Interviewer: What surface does this nanobody cover on its target, an LA2681-like HEPN domain-containing protein from Gammaproteobacteria?

Designer: It covers two helical stretches and their adjoining loops, a patch of aromatic rings, prolines and charged side chains. The structures and binding effects here are computed, so however reasonable they look, none has been measured.

Interviewer: The target sequence is: MSINNLISYYQSFETDIENLSRYIEICEDNFQTYSVELTRLYLSICSEVDVALKYLCNLLGACDVNNINDYSRAIKKWCPELIDKKVSLKGCSVYFSPWAELHNADNTTWWREHNDVKHGRIQHYKNASLKNVLTAFCALYTINVFIVFKQSCKQDPMAKFDFASMLYQTKGYFRLAQMKDIPFAYSIGEHSLFI

The starting nanobody, numbered sequentially along its chain, is: QVQLVESGGGLVQPGRSLRLSCAASGYTVSDFLNAWYRQAPGKQRELVASINDEGKTGYADSVKGRFTISRDNGKNTVYLQMNSLKPEDTAVYYCNVKFTRYWGQGTQVTVSS

A model of the two together, with the target as the first chain:
Amino acid sequence: MSINNLISYYQSFETDIENLSRYIEICEDNFQTYSVELTRLYLSICSEVDVALKYLCNLLGACDVNNINDYSRAIKKWCPELIDKKVSLKGCSVYFSPWAELHNADNTTWWREHNDVKHGRIQHYKNASLKNVLTAFCALYTINVFIVFKQSCKQDPMAKFDFASMLYQTKGYFRLAQMKDIPFAYSIGEHSLFI
Amino acid sequence: QVQLVESGGGLVQPGRSLRLSCAASGYTVSDFLNAWYRQAPGKQRELVASINDEGKTGYADSVKGRFTISRDNGKNTVYLQMNSLKPEDTAVYYCNVKFTRYWGQGTQVTVSS
């Protein structure tokens, strides 16, 4: 399975967030919004988070990882800079810190809540909120950035990225196809991941 | 626990050579990307050389042809051979495991006549 397949699937979610933004403004006032489409996005994005995290852990040299607890421990050891990444979207006054809970746990609240939706969709329908979907999307975005950069370092050991800007995104999307053309979000207080 | 310890820095005259060592513990150097960075006073830390898990190397333009990164898997150590040293190479040199926040404490290299 090539990295191109991971990037293409990630890009499909960028398109989904962009399409969603035509109907629901991507902003704090709408964070409690829930719907069938948000449920579909939440479950689909979190399914891909599992795939992408396993891939990243393998790239970091961590073998035999099979669940979020395994992935979290591998990330803490070999890629702790991912934990502190903050992502902002244009039009939102808040930053998403999708992995910050890993400082004190081997799991995150939004990951556990997606499992609740997955196993009890009717009872937990409101957990598939815009806030949770955007948090999961920012989590997946962050994983994909690290995958692409790690893979670029196999081609060029001197590869580096500039994470120095914060973006407002009224349509809520990022593109990861060609590293030199990919938009990204970076928040205050994070160290440069790759110099 | 991962530890990186640099050594081999010192004061040398221009045109001379030094070899820096980064002794690693807590991981196997050949399984990861390893890099040398340097930081001159008042300047940002810059990437000097890197070696990936497949043994492919890369260098900053300012040191290309003069510096060589290598590793000894038996000693779990990464090296930086610095030839034809210039005053502009004066800096604290740090080794690092790429994709991580694991850094050594640094070793001073001073090139002056």

How do they meet?

Designer: The binder's CDR1 and CDR3 surround the target's Trp78 and reach the helix carrying Phe149 and Cys153. CDR2 hydrogen-bonds to the target backbone from Lys154 to Pro157, and its Asp53 forms a salt bridge with Lys154.

Interviewer: The first mutant changes the binder's phenylalanine 32 to histidine, threonine 57 to valine, lysine 98 to glutamate and phenylalanine 99 to valine. What happens?

Designer: It ranks higher and becomes the best design so far. The pose shifts. In CDR1, His32 stays against the target's Trp78 and adds a hydrogen bond to the Leu60 backbone. In CDR3, Glu98 gives up lysine's bonds to the Pro157 and Ala159 backbone for contacts with Trp78 and Lys150, while the smaller Val99 keeps Phe149 but loses Cys153. Position 57 still only grazes Pro157. No single substitution can take the credit.

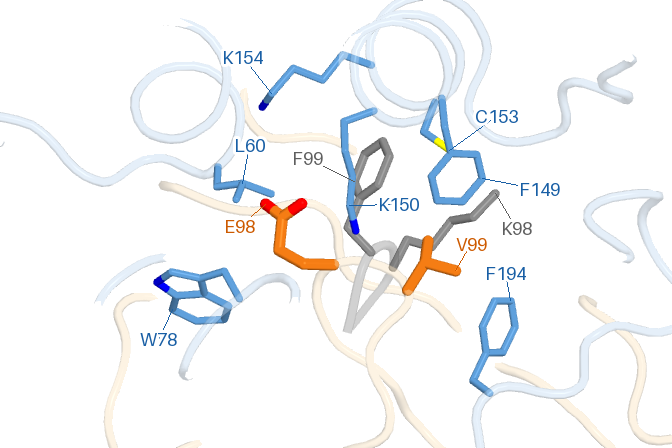
Phenylalanine 99 to valine and lysine 98 to glutamate near the target's Trp78, Phe149 and Lys150, with old side chains gray, new ones orange and target residues blue. Each close-up shows one of several predicted models, with close polar atoms joined by dashes; the text follows the consensus of the predictions, so the two can differ.

Interviewer: What about leucine 33 to valine, lysine 56 to arginine, arginine 101 to tyrosine and tyrosine 102 to aspartate?

Designer: That mutant ranks far lower, with no reliable placement on the target. All four original residues make contacts: Leu33 with the target's Cys153 and Pro157, Lys56 with Gln155 and Pro157, Arg101 with Pro80 and Glu81, and Tyr102 with Lys77. Any of these changes could matter.

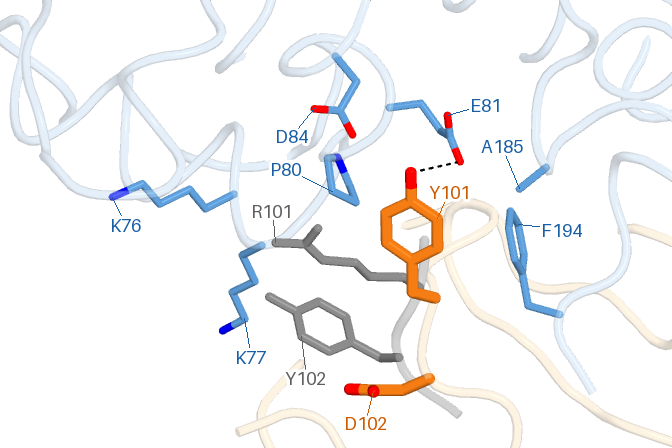
Arginine 101 to tyrosine and tyrosine 102 to aspartate near the target's Lys77, Pro80 and Glu81.

Interviewer: And glycine 26 to glutamate, asparagine 52 to serine and arginine 101 to tryptophan?

Designer: It scores far below the best design so far, and its pose is uncertain. The backbone of Gly26 had bonded to the target's Lys77, and Asn52 to the Lys154 backbone. Serine may be too short for that bond, and tryptophan removes a positive charge near Glu81.

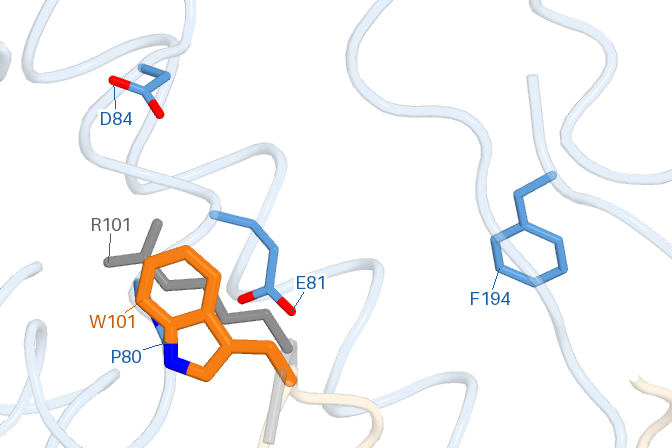
Arginine 101 to tryptophan near the target's Pro80, Glu81 and Asp84.

Interviewer: Suppose we change tyrosine 27 to arginine, glutamate 98 to histidine and tyrosine 102 to histidine.

Designer: We get what is expected to be a much weaker binder. Tyr27 and Glu98 had both rested against the target's Trp78, with Tyr102 beside Lys77. Disturbing that cluster may be costly, but without a trustworthy pose I can't describe new contacts.

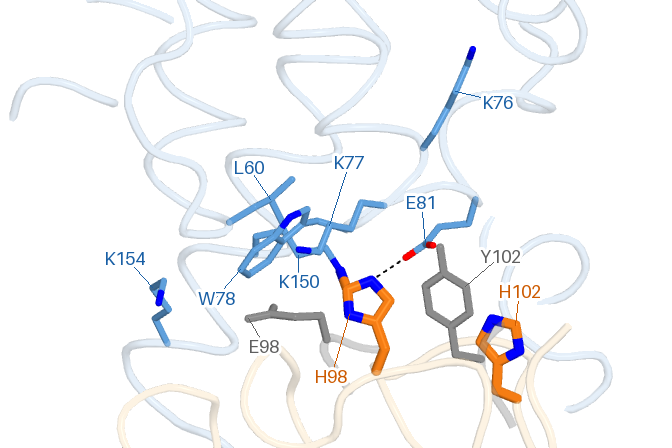
Glutamate 98 and tyrosine 102, each changed to histidine, near the target's Lys77, Trp78 and Lys150.

Interviewer: How about tyrosine 27 to glycine, leucine 33 to aspartate, lysine 56 to glutamine and arginine 101 to aspartate?

Designer: These are predicted to destabilize the complex severely, and no clear pose emerges. Glycine leaves no ring for the target's Trp78, and Asp33 puts a charge where leucine had nonpolar contacts. Positions 56 and 101 also lose their positive charges.

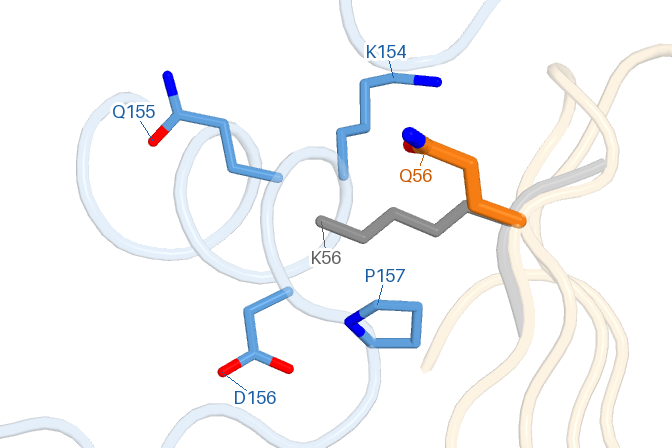
Lysine 56 to glutamine, overlaid on the earlier pose near the target's Gln155 and Pro157.

Interviewer: What comes of glycine 26 to glutamate, glutamate 98 to leucine and arginine 101 to isoleucine?

Designer: The mutant ranks much worse and can't be placed with confidence. Two charged CDR3 residues become hydrophobic near the target's Lys150 and Glu81, which may suit that polar surface poorly. The part played by Glu26 can't be separated out.

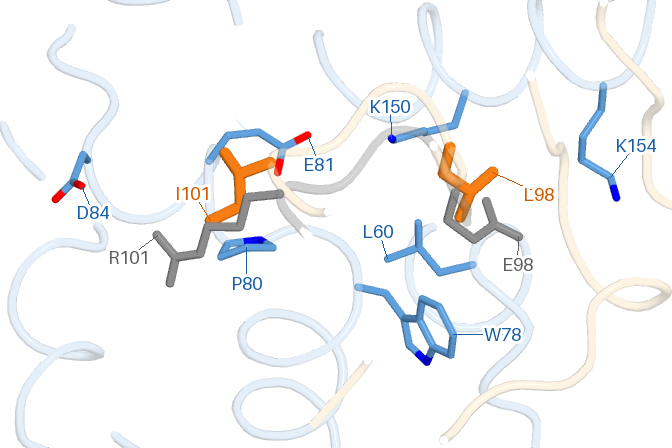
Arginine 101 to isoleucine and glutamate 98 to leucine near the target's Trp78, Glu81 and Lys150.

Interviewer: And leucine 33 to phenylalanine, glutamate 98 to aspartate and threonine 100 to isoleucine?

Designer: A much weaker binder is expected, with its position unresolved. Phenylalanine may crowd the target's Cys153 and Pro157, while aspartate keeps the charge at 98 but shortens its reach. Thr100 had only brushed Trp78 and Glu81.

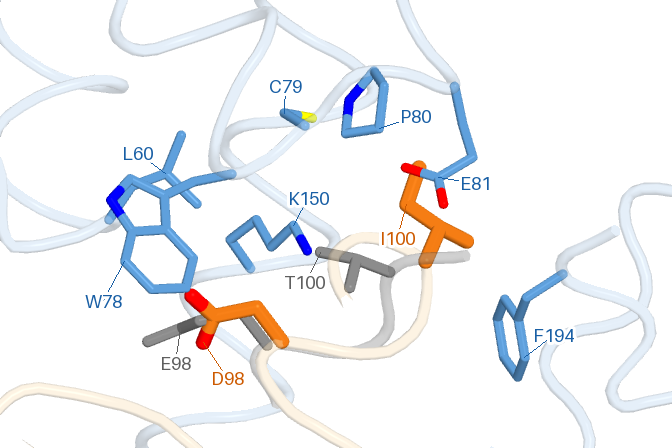
Threonine 100 to isoleucine and glutamate 98 to aspartate, overlaid on the earlier pose near the target's Trp78, Glu81 and Lys150.

Interviewer: What does tyrosine 27 to valine do alone?

Designer: It ranks far lower, leaving no dependable pose. Tyr27 lies against the target's Trp78, and valine offers much less surface to that broad ring. I infer that this arrangement of CDR1 relies on the aromatic contact.

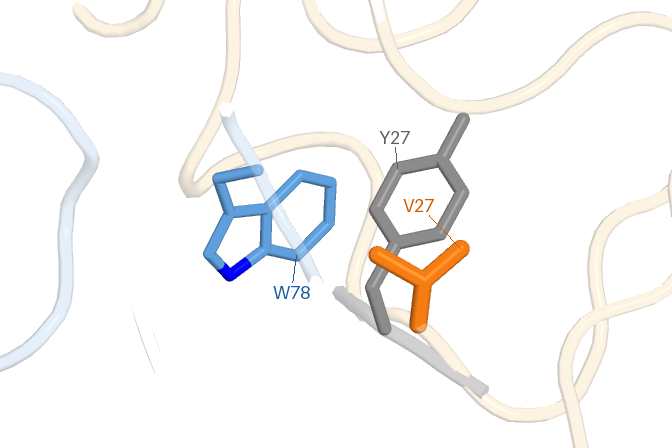
Tyrosine 27 to valine, overlaid on the earlier pose beside the target's Trp78.

Interviewer: And arginine 101 to asparagine alone?

Designer: That scores below the best design so far. Arg101 lies against the target's Pro80 and bonds to Glu81 through its backbone, whereas Asn101 keeps no lasting contact. Arginine's length, its charge or both probably help here.

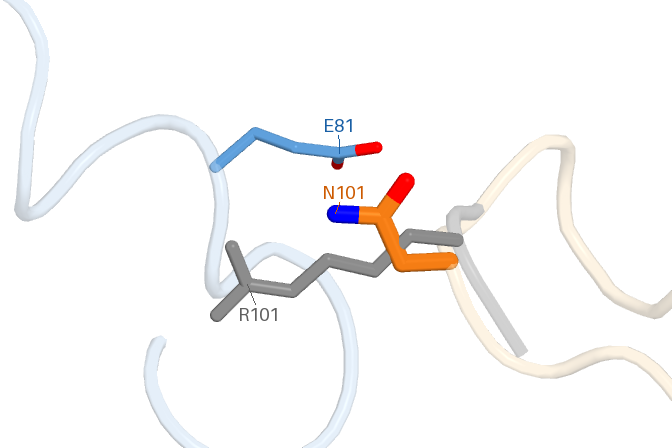
Arginine 101 to asparagine near the target's Glu81, with the old binder overlaid on the new pose.

Interviewer: What about threonine 28 to proline, leucine 33 to proline, valine 99 to tyrosine and arginine 101 to proline?

Designer: The prediction is a greatly destabilized complex, without a settled pose. Thr28 had no regular contact, but the others had touched the target's Cys153, Phe149 and Pro80, respectively. Proline restricts the backbone and removes its hydrogen-bond donor, so the loops may be distorted.

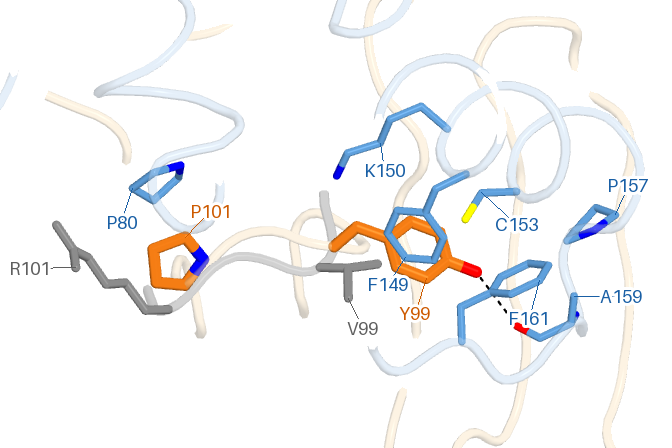
Valine 99 to tyrosine and arginine 101 to proline near the target's Pro80, Phe149 and Cys153.

Interviewer: How does glutamate 54 to glutamine fare?

Designer: It ranks better and is carried forward as the best design so far. This CDR2 position goes from having no persistent contact to lightly touching the target's Lys154. The binder's Asn52 gains a bond to the Cys153 backbone, while Val2 leaves Trp78 and Lys56 loses its bond to Gln155. Removing a charge next to Asp53 may help the loop settle, though the contacts don't fully explain the gain.

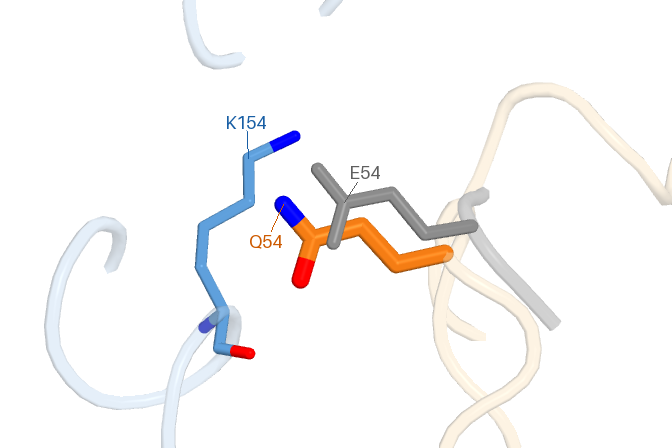
Glutamate 54 to glutamine beside the target's Lys154.

Interviewer: What happens with leucine 33 to methionine, isoleucine 51 to methionine, lysine 56 to leucine and glutamate 98 to leucine?

Designer: The mutant scores far below the Gln54 design and has no credible pose. Positions 33, 51 and 56 all border the target's Pro157. Glu98 by now forms a salt bridge with Lys150, which leucine cannot make, so that is one plausible cause.

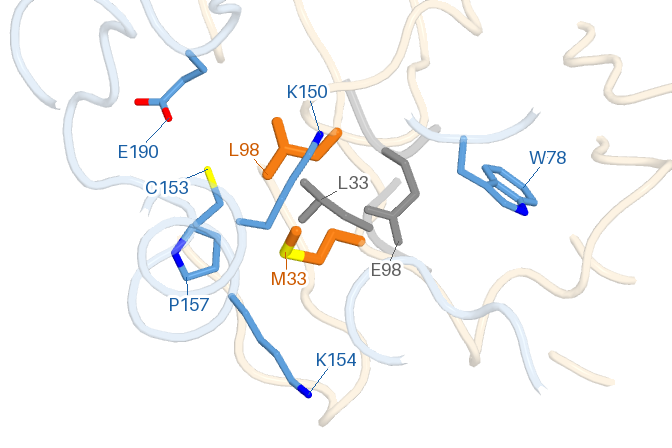
Leucine 33 to methionine and glutamate 98 to leucine near the target's Lys150, Cys153 and Pro157.

Interviewer: And glycine 26 to glutamate, histidine 32 to valine and tyrosine 102 to leucine?

Designer: This is expected to be a stronger binder, and it becomes the best design so far. Surprisingly, none of the new residues holds a contact, although His32 had touched the target's Trp78 and the other two Lys77. The pose shifts: the binder's Asp31 takes over at Trp78 from Tyr27, Val97 and Glu98, and Lys56 regains its bond to Gln155. Glu98 also approaches the similarly charged Glu81. The benefit may come from the repositioning as a whole.

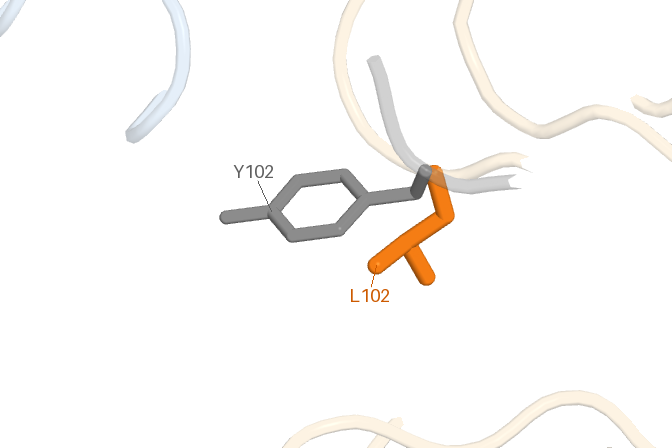
Tyrosine 102 to leucine, with the old binder overlaid on the new pose and no target residue near enough to draw.

Interviewer: What about arginine 101 to aspartate by itself?

Designer: It is predicted to destabilize the complex greatly, leaving the pose undetermined. Arg101 now bonds to the target's Trp78 backbone, lies along Pro80 and forms a salt bridge with Glu81, despite having Lys150 nearby. Aspartate is short and would probably repel Glu81.

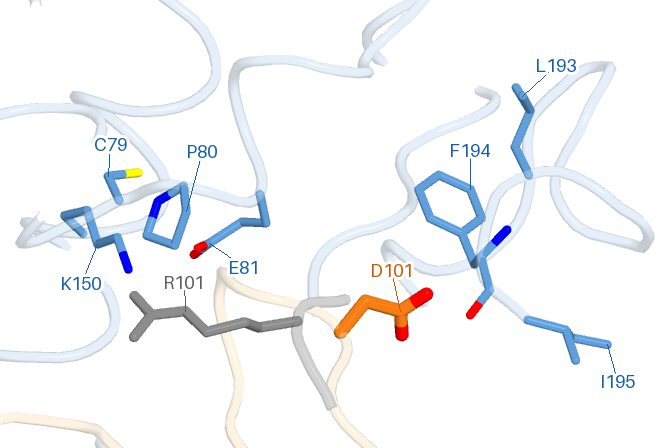
Arginine 101 to aspartate, overlaid on the earlier pose near the target's Pro80, Glu81 and Lys150.

Interviewer: And serine 50 to aspartate, with asparagine 52, glycine 58 and arginine 101 each changed to tyrosine?

Designer: That ranks far worse, with no convincing placement. Ser50 and Asn52 are small donors to the target backbone at Pro157, Cys153 and Lys154, and their replacements probably fit poorly. Tyr58 adds bulk near Met158, and Tyr101 can't form the salt bridge with Glu81.

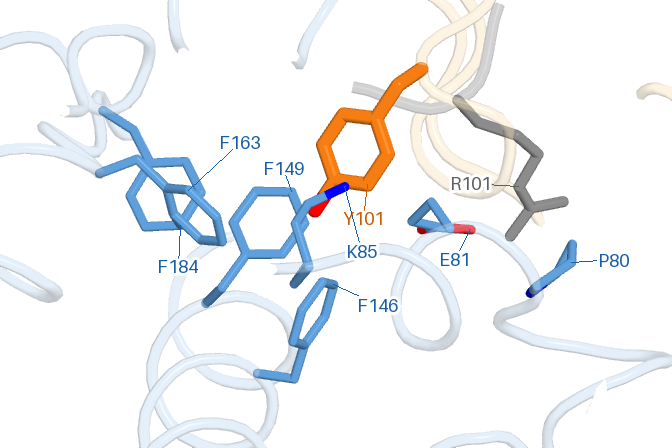
Arginine 101 to tyrosine, overlaid on the earlier pose near the target's Pro80, Glu81 and Lys85.

Interviewer: What of aspartate 31 to serine, aspartate 53 to glutamate, valine 57 to phenylalanine and glutamate 98 to glycine?

Designer: Expect a much weaker binder, whose pose is unclear. Glycine removes the salt bridge to the target's Lys150. The other substitutions alter residues that meet Trp78, pair with Lys154 and skim Pro157, so the blame may be shared.

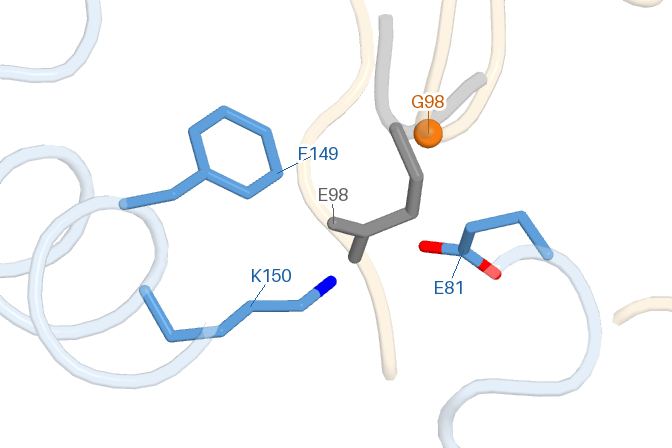
Glutamate 98 to glycine, overlaid on the earlier pose near the target's Glu81, Phe149 and Lys150.

Interviewer: And glutamate 98 to arginine alone?

Designer: It ranks much lower. The salt bridge with the target's Lys150 goes, and Arg98 bonds to the Pro157 and Ala159 backbone, as the starting lysine did. The pose shifts, returning the binder's Tyr27 to Trp78 but breaking the contacts of Asp31 with Trp78, Thr100 with Lys85 and Arg101 with the Trp78 backbone. Glutamate's pairing with Lys150 seems to outweigh its closeness to Glu81.

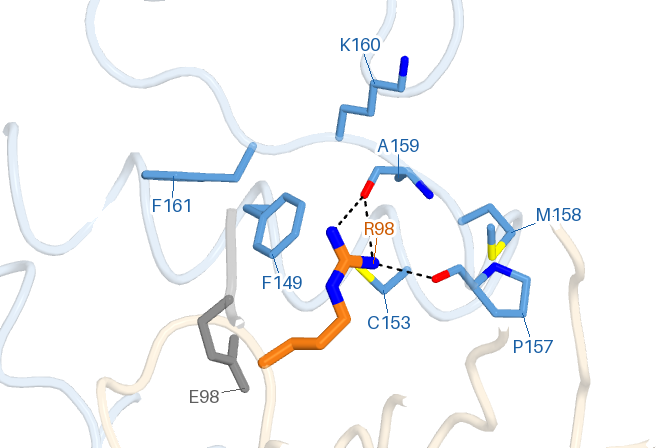
Glutamate 98 to arginine near the target's Phe149, Pro157 and Ala159.

Interviewer: How about leucine 33 to isoleucine, valine 57 to phenylalanine, glycine 58 to glutamate and arginine 101 to leucine?

Designer: It scores far below the best design so far, and its pose can't be trusted. Three substitutions reshape the surface facing the target's Pro157, while Leu101 has no charge to offer Glu81. Either change could contribute.

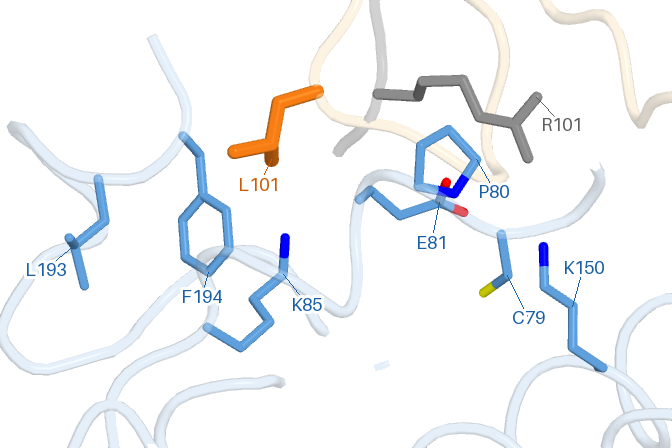
Arginine 101 to leucine, overlaid on the earlier pose near the target's Pro80, Glu81 and Lys150.

Interviewer: Which design comes out best overall?

Designer: The one carrying Glu26, Val32, Gln54, Val57, Glu98, Val99 and Leu102. It ranks far above the start, and its interface is predicted with confidence.

Its sequence is: QVQLVESGGGLVQPGRSLRLSCAASEYTVSDVLNAWYRQAPGKQRELVASINDQGKVGYADSVKGRFTISRDNGKNTVYLQMNSLKPEDTAVYYCNVEVTRLWGQGTQVTVSS

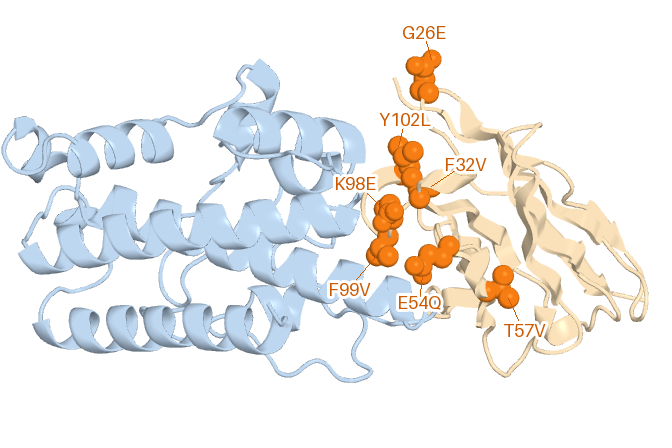
The final complex, with the target pale blue, the binder pale orange and side chains that differ from the start as orange spheres.

Interviewer: So what does this target want from a binder?

Designer: The predictions favor complementary charges in CDR3: glutamate at 98 for the target's Lys150, and a long, positive arginine at 101 for Glu81. Single substitutions support both. Nearby, Val99 meets Phe149 and Thr100 bonds to Lys85. Trp78 is covered by Asp31 in the final pose, and by Tyr27 in earlier ones.

On the other side, the favored design keeps nonpolar Leu33 against Cys153 and Pro157, and framework Leu47 against Met158. Ser50, Asn52 and Lys56 donate hydrogen bonds to the target backbone, Asp53 pairs with Lys154, and neutral glutamine is preferred to glutamate at 54.

The predictions argue against reversing the charge at 98 or 101, shortening 101, or shrinking Tyr27 while it rests on Trp78. Replacing Leu33 or adding bulk around Pro157 also looks risky, though those changes only appear alongside others.